Nanobody changes against a DUF1488 family protein

The target is a DUF1488 family protein from a Hyphomicrobiales bacterium: MPLRRLKDMYLLQDGVRFLMVDDEGSTLICRVSHEALRDQADRLHFVATDDAIFEEYRELIEDIASEAFDAGGPLDHQGRILVTSEAMARATRSA

The starting binder is a nanobody, numbered sequentially along its chain: DVQLVESGGGLVQPGGSLRLSCAASESILSLKFIAWYRQGPGEQRELVAVIENDGGIMYADSVKGRFTISRDNAKNMVYLLMSNLRPEDTAVYYCNRDGKSPWGQGTQVTVSS

Co-folded model of the target and the binder:
């Protein structure tokens, strides 16, 4: 089931934390790791801050978060839905 | 089964301040986050602020710089300090653990001259 973006807000801490909502109206906190953002920039041969990379690839990151939610993971150690470097690499290869 | 009870609302003039309280029936350390929502007349409930168990905080753009969310773990309380209030902040304010039922009764904030 696809998650929807809850608000535009996000927090730069241990990568980017962002908010999504499921079909039942539950608020979910998701995170894309700093490693995932850096590796995406490296893969595509540019250098940018975490927020800049997040804003550029936000729709992709949110789609991956939806897939992770449906799969029941991965989660970080605080239980946030985690978008990993591996997941971003896979999604980029499929594009 | 944590119960969250809102209080501290009232009538204030534009530019005024209020502090809302969210009292939990058990330790808030067991919750990943607590959030404040608000619902204005004829509007859908919207997220206002989030505080995570590790202290991470996010605000809606409409309230950033004016509202401050905080928590007191020893008292099982979450607070929303609202400053520089505007008429558009008029709403019933709710605290909630996941954005779903059950909702508390909320606390009314009315900003009017």
């Amino acid at each position: 089931m696809p998650l929807r973006r809850l608000k535009d807000m996000y927090l730069l801490q241990d990568g980017v934390r962002f908010l999504m909502v499921d079909d039942e109206g539950s608020t979910l906190i998701c995170r894309v790791s700093h490693e995932a953002l850096r590796d995406q920039a490296d893969r595509l041969h540019f250098v940018a801050t975490d927020d800049a990379i997040f804003e550029e690839y936000r729709e992709l990151i949110e789609d991956i978060a939806s897939e992770a939610f449906d799969a029941g993971g991965p989660l970080d150690h605080q239980g946030r839905i985690l978008v990993t470097s591996e997941a971003m690499a896979r999604a980029t290869r499929s594009a | 089964d944590v119960q969250l009870v809102e209080s501290g609302g009232g009538l204030v003039q534009p530019g005024g301040s209020l502090r809302l309280s969210c009292a939990a029936s058990e330790s808030i350390l067991s919750l990943k986050f607590i959030a404040w929502y608000r619902q204005g007349p004829g509007e859908q409930r919207e997220l206002v602020a989030v505080i995570e168990n590790d202290g991470g905080i996010m605000y809606a753009d409409s309230v950033k710089g004016r509202f401050t969310i905080s928590r007191d773990n020893a008292k099982n309380m979450v607070y929303l300090l609202m400053s520089n209030l505007r008429p558009e902040d008029t709403a019933v304010y709710y605290c909630n653990r996941d954005g779903k039922s059950p909702w508390g009764q909320g606390t009314q904030v009315t900003v009017s001259s």

All structures and binding outcomes here come from computation, not from measurement.

1. Consider E52L with D54E, in the binder's CDR2. Does the pair raise, lower or preserve binding relative to the reference, the best design so far (here the starting one)? Prediction: It lowers binding sharply. The binder's E52 and D54 both form salt bridges with the target's R17 and R80, and E52 also rests against target I29. L52 keeps the I29 contact but has no charge to offer the arginines, while E54 still pairs with them. Lost charge pairing at 52 is the likely cause, though the changes are not tested apart. Neither is kept.

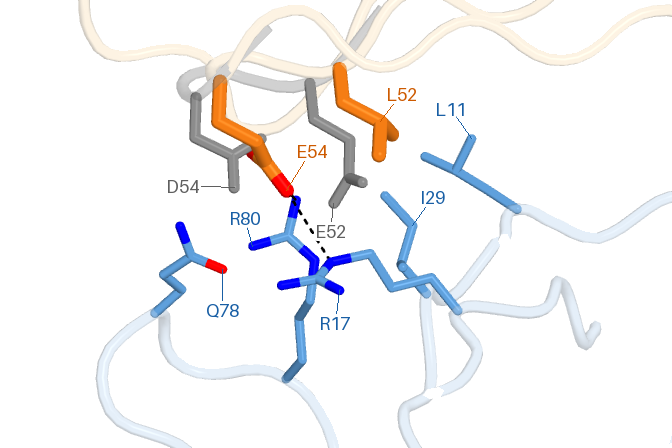
E52L and D54E near target R17, I29 and R80, with old side chains in gray, new ones in orange and target residues in blue. Throughout, dashed lines are the polar contacts of just the one model drawn; the text counts only contacts that most of the models share.

2. How would binding to the target shift if the binder took on E52W? Prediction: It would likely weaken a great deal. With tryptophan in place of the glutamate that meets target R17, R80 and I29, the binder cannot be placed on the target with confidence, so there are no new contacts to read. A bulky, uncharged ring plausibly suits this positively charged spot poorly. E52 stays.

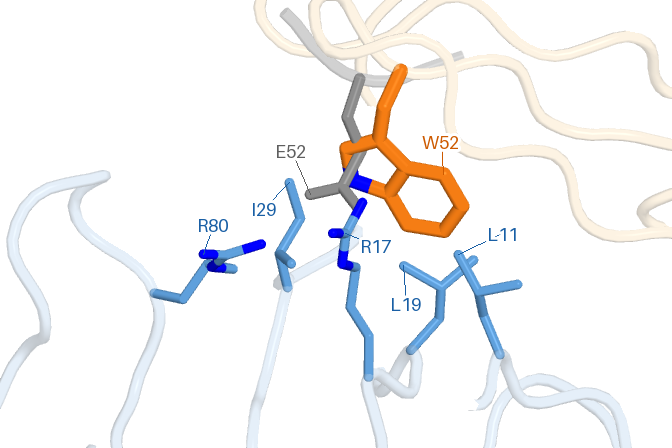
E52W with target L11, R17, L19, I29 and R80.

3. With K32L in CDR1 and G99N in CDR3, does the binder become less sticky toward the target? Prediction: Yes, less sticky. The binder's K32 only grazes target Q78 and G79, whereas L32 settles against Q78 and R80, and binder N53 gains a hydrogen bond to Q78. However, N99 gives up the glycine's light touch on target G25 and T27, and binder L47 loses target K7. The added contacts bring no net benefit, and the blame cannot be assigned to either change alone. Both are dropped.

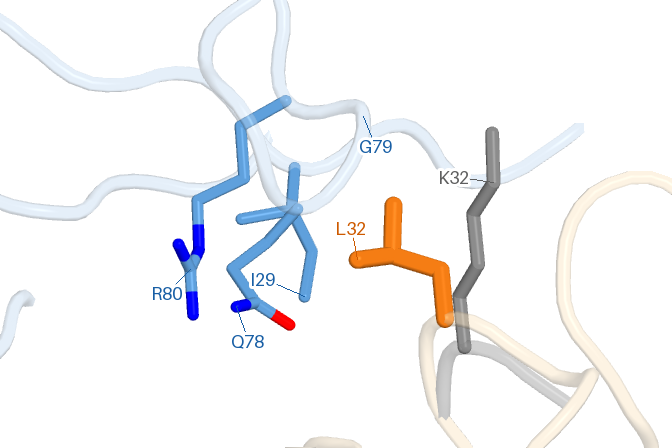
K32L with target I29, Q78, G79 and R80.

4. Would the F33L mutant bind the target better or worse than the reference? Prediction: Worse than the reference. In the binder's CDR1, F33 lies across T27 and I29 on a target strand. Leucine still reaches I29 but no longer covers T27. Since both side chains are hydrophobic, the result suggests that the breadth of the flat ring matters as well as its greasiness. F33 is retained.

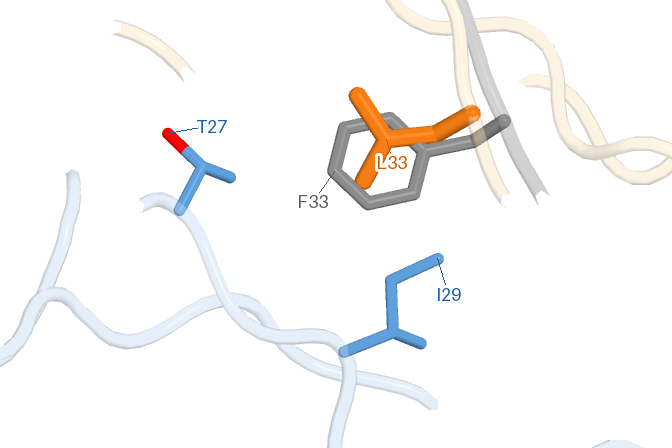
F33L with target T27 and I29.

5. Relative to the reference, is the mutant with D98N and K100R, both in CDR3, a tighter or a looser binder? Prediction: Tighter. Binder residue 98 makes the same backbone-to-backbone hydrogen bond with target T27 before and after, as suits a contact that does not use the side chain. At 100, lysine offers a hydrogen bond to target S26. Arginine keeps that bond, lies along target E24, G25 and S26, and forms a salt bridge with E24, although binder L47 loses target K7. Arginine's reach and broad charged tip offer a plausible explanation, but removing the negative charge at 98 may also contribute. Both changes enter the reference.

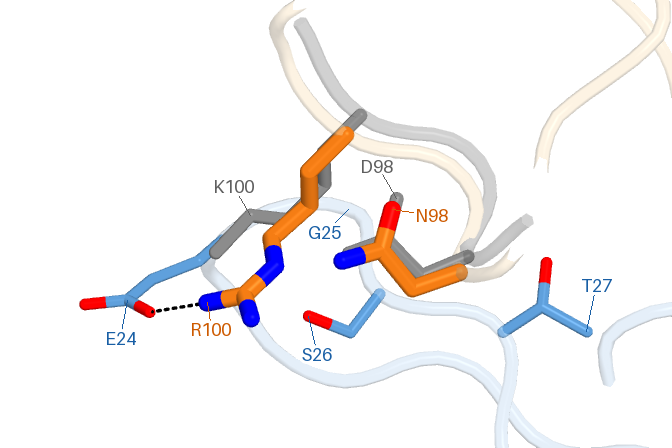
K100R and D98N with target E24, G25, S26 and T27.

6. Consider K32Q in the binder's CDR1. Does it raise, lower or preserve binding to the target? Prediction: It raises binding. Where lysine only brushes the target loop at Q78 and G79, glutamine hydrogen-bonds to the backbone of those residues. A neutral amide is a good partner for exposed peptide groups, and shedding a positive charge near target R80 may help too. This mutant becomes the reference.

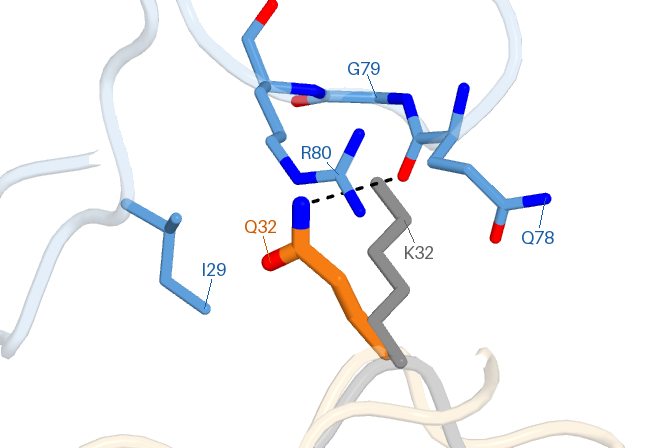
K32Q with target I29, Q78, G79 and R80.

7. How would binding shift if the binder took on I57T in CDR2? Prediction: It would likely weaken. Isoleucine and threonine alike make only glancing contact with target L11. Next door, binder M58 gains contact with target R17 and loses it with M9. The smaller, more polar residue may alter how this stretch of CDR2 sits, but the contacts give no clear explanation. I57 stays.

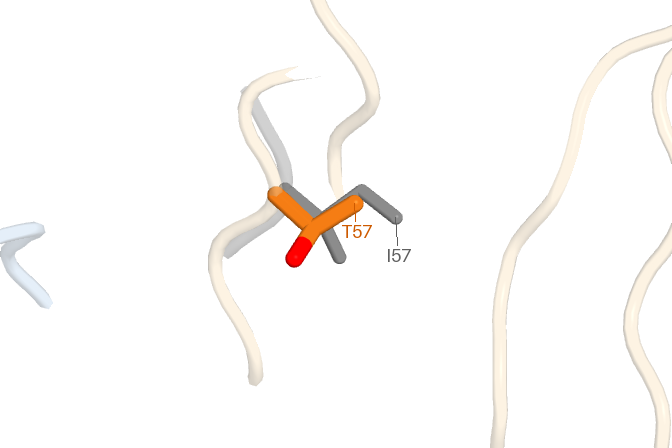
I57T, with no target residue close enough to be drawn.

8. With Y59I in CDR2, does the binder become less sticky toward the target? Prediction: No, it becomes stickier. Binder residue 59 scarcely reaches target M9 as either tyrosine or isoleucine. The differences appear nearby: binder V50 makes contact with target L19, as it does in the starting design, and M58 adds R17, while binder L47 lets go of target M9. The benefit therefore seems indirect, perhaps a better seating of the neighboring side chains against the target's strand. Y59I is carried into the reference.

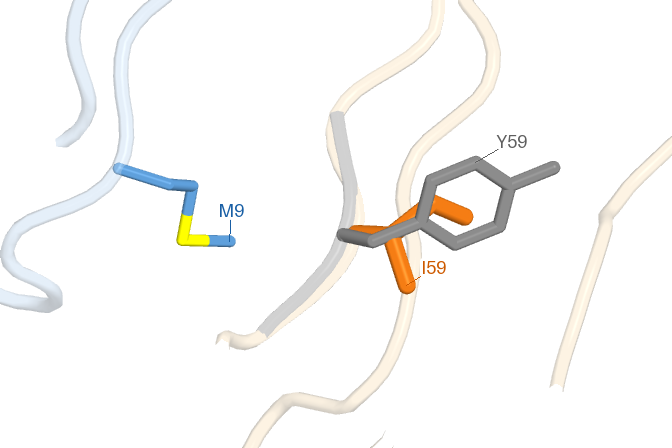
Y59I with target M9.

9. Would the R100F mutant bind the target better or worse than the reference? Prediction: Worse than the reference. Phenylalanine at this CDR3 position still leans on target E24 and S26, but the arginine's salt bridge to E24, hydrogen bond to S26 and contact with G25 all disappear. This acidic, polar patch appears to want charge and hydrogen bonding, which a hydrophobic ring cannot supply. R100 is kept.

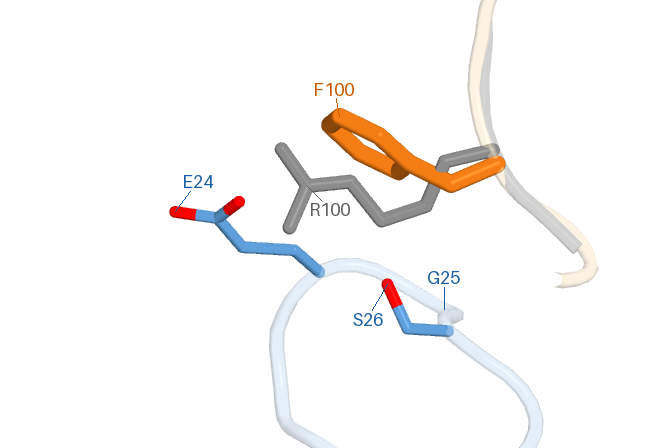
R100F with target E24, G25 and S26.

10. Relative to the reference, is the S101D mutant a tighter or a looser binder? Prediction: Neither; affinity roughly matches the reference. Although it follows R100 in the binder's CDR3, residue 101 has no lasting contact with the target as serine or as aspartate. The added charge presumably has little to attract or repel. The reference keeps S101.

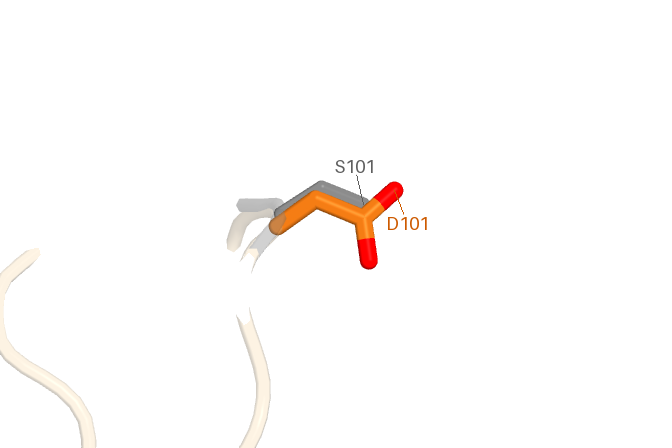
S101D, with no target residue near enough to be shown.

11. Consider I57Y in the binder's CDR2. Does it raise, lower or preserve binding to the target? Prediction: It more or less preserves binding. Tyrosine skims target L11 just as isoleucine does, and binder L47 loses its contact with target L6 at no evident cost. Set beside I57T, this suggests that the position accepts a large, mostly nonpolar side chain more readily than a small polar one, though extra size earns nothing. The change is not adopted.

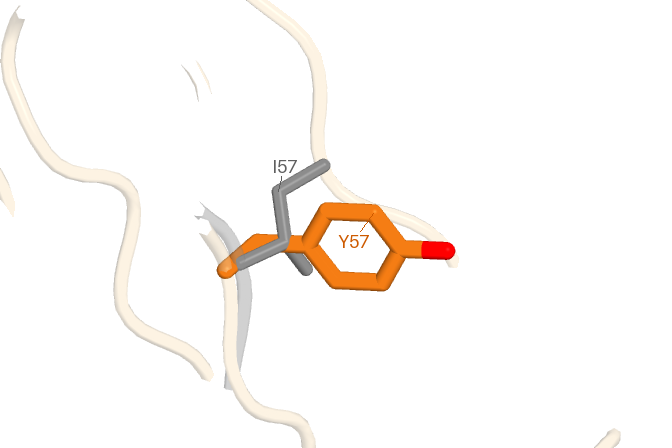
I57Y, with no target residue within drawing range.

12. How would binding shift if the binder took on G56V in CDR2? Prediction: It would likely weaken greatly. The binder's G56 sits lightly against target L11, Q13 and R17. Valine presses on R17, while binder M58 loses its own contact with that arginine and binder V50 loses target L19. A branched side chain may crowd this close approach, or disfavor a backbone shape that glycine adopts easily. G56 remains.

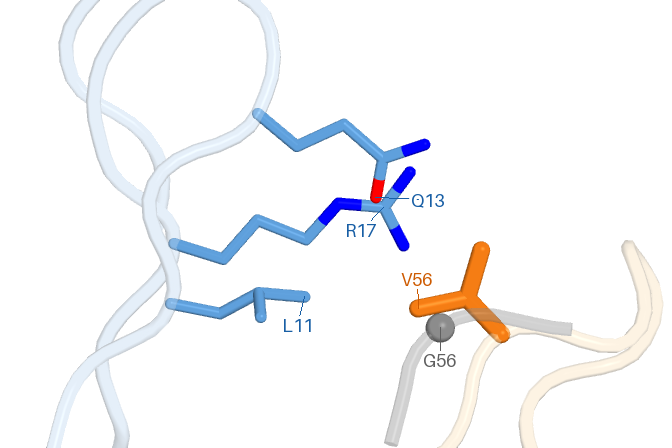
G56V with target L11, Q13 and R17.

13. With E52D, does the binder become less sticky toward the target? Prediction: Yes, less sticky. Aspartate keeps the glutamate's salt bridges to target R17 and R80 and its contact with I29. Elsewhere, binder M58 gains target I29 and binder A60 gains M9, while binder L47 loses L6. The contacts alone do not account for the decline, but the shorter side chain may need a less favorable fit to reach the same arginines. With the leucine and tryptophan mutants, this hints that both charge and length count at 52. The glutamate stays.

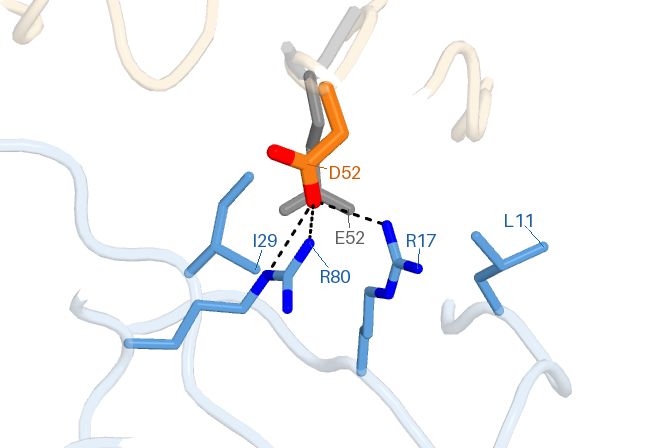
E52D with target L11, R17, I29 and R80.

14. Would the F33R mutant bind the target better or worse than the reference? Prediction: Much worse than the reference. Like leucine earlier, arginine holds on to target I29 but loses the ring's contact with T27. Binder L47 also parts from target L6, and binder V50 from L19. Placing a charge on a largely nonpolar patch probably adds to the cost of losing the ring, which would explain a larger drop than with leucine. F33 is kept.

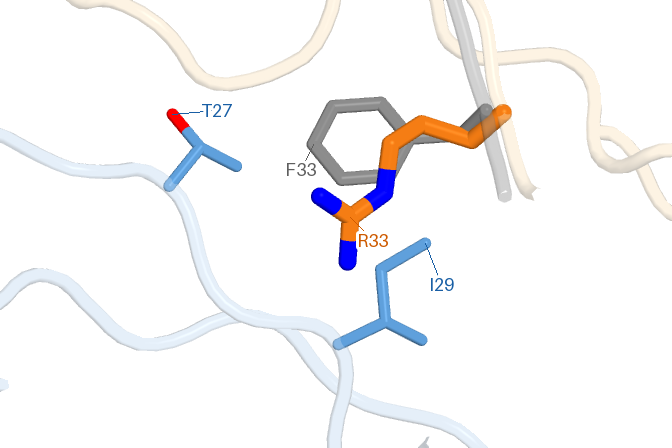
F33R with target T27 and I29.

15. Relative to the reference, is the R100E mutant a tighter or a looser binder? Prediction: Looser. Glutamate still touches and hydrogen-bonds to target S26, but the arginine's contacts with E24 and G25 are gone, including the salt bridge, and binder M58 loses target R17. Phenylalanine and glutamate both give up the pairing with the target's acidic E24, which points to positive charge as the useful feature here. The reference keeps R100.

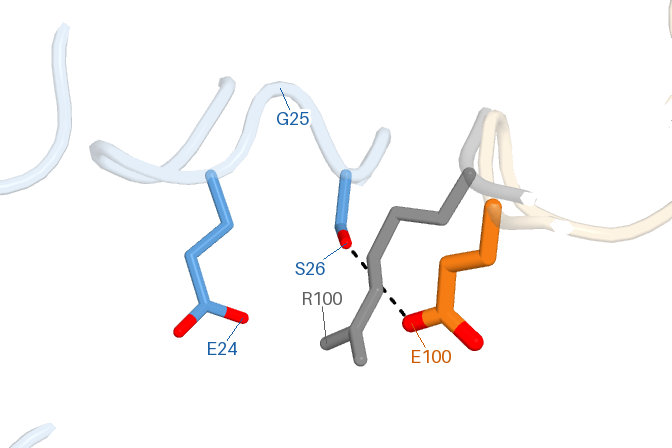
R100E with target E24, G25 and S26.

16. Consider G56P in CDR2 together with G99D in CDR3. Does the pair raise, lower or preserve binding to the target? Prediction: It lowers binding severely. In the reference, binder G56 lightly meets target L11, Q13 and R17, and binder G99 lightly meets G25 and T27. The mutant yields no trustworthy bound arrangement. Proline restricts the backbone and aspartate adds bulk and charge where there was no side chain, so either or both could be responsible. Neither is kept.

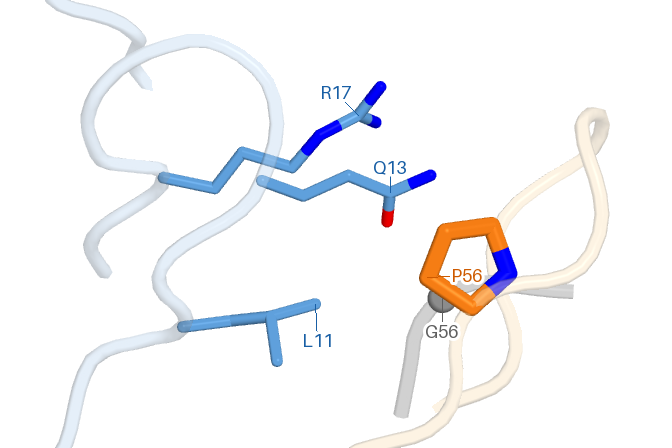
G56P with target L11, Q13 and R17.

17. How would binding shift if the binder took on G99E alone? Prediction: It would likely weaken by a wide margin. Glutamate grazes target G25 and T27, as glycine does, and also L6, without forming any firm contact. Meanwhile binder Y37 loses its hydrogen bond to target T27, binder V50 loses L19 and binder M58 loses R17, although binder L47 regains M9. These scattered losses suggest that a side chain at 99 disturbs the seating of the whole binder, which would also fit the mutants containing asparagine or aspartate there. G99 stays.

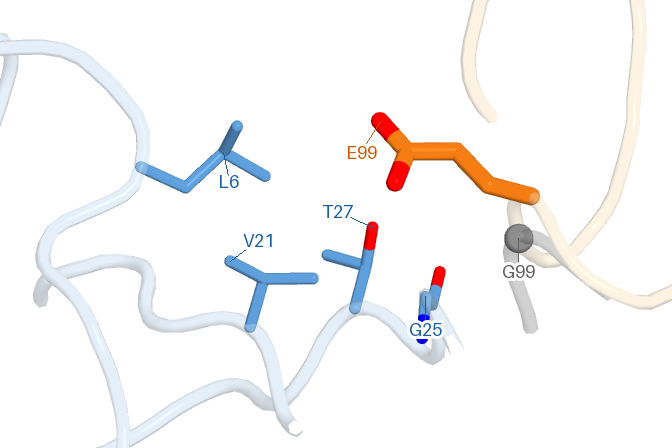
G99E with target L6, V21, G25 and T27.

The best design overall is mutant 8, which carries K32Q, Y59I, D98N and K100R and is predicted to bind far better than the starting nanobody, with a confidently modelled interface.

Final binder: DVQLVESGGGLVQPGGSLRLSCAASESILSLQFIAWYRQGPGEQRELVAVIENDGGIMIADSVKGRFTISRDNAKNMVYLLMSNLRPEDTAVYYCNRNGRSPWGQGTQVTVSS

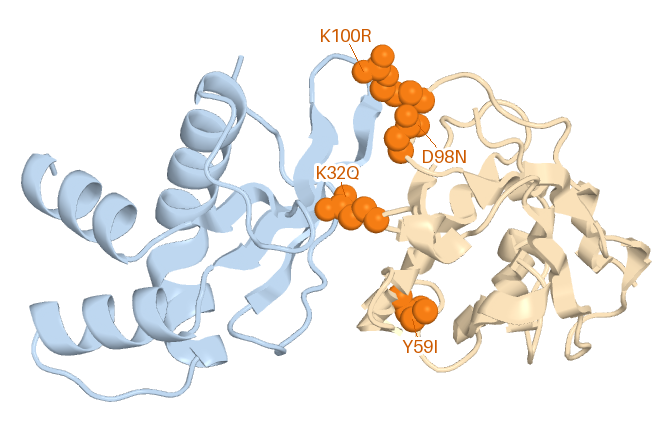
The whole final complex, with the target in pale blue, the binder in pale orange and the side chains that differ from the start as orange spheres.

What does this target want from a binder? The predictions favor acidic side chains facing the target's R17 and R80, supplied by binder E52 and D54, with glutamate preferred to aspartate at 52. They favor an aromatic ring at binder 33 over target T27 and I29, a neutral amide at 32 for the backbone of target Q78 and G79, and arginine at 100 for target E24 and S26. Isoleucine at binder 59 is preferred to tyrosine, apparently for its effect on its neighbors.

Several other contacts support the modelled interface without being tested by a change of their own. Binder Y37 and the backbone of N98 hydrogen-bond to target T27, and binder E46 pairs with target K7. The binder's hydrophobic L47, V50 and M58 cover target L6, K7, M9, Y10, L11, R17 and L19. Like charges remain close at binder D54 and target D14, and at binder D61 and target D8, with unknown effect.

The predictions argue against replacing the binder's glycines at 56 and 99, whose light contacts conceal how sensitive they are. They also disfavor removing the charge or shortening the side chain at 52, trading the ring at 33 for leucine or arginine, giving up the positive charge at 100, and putting threonine at 57.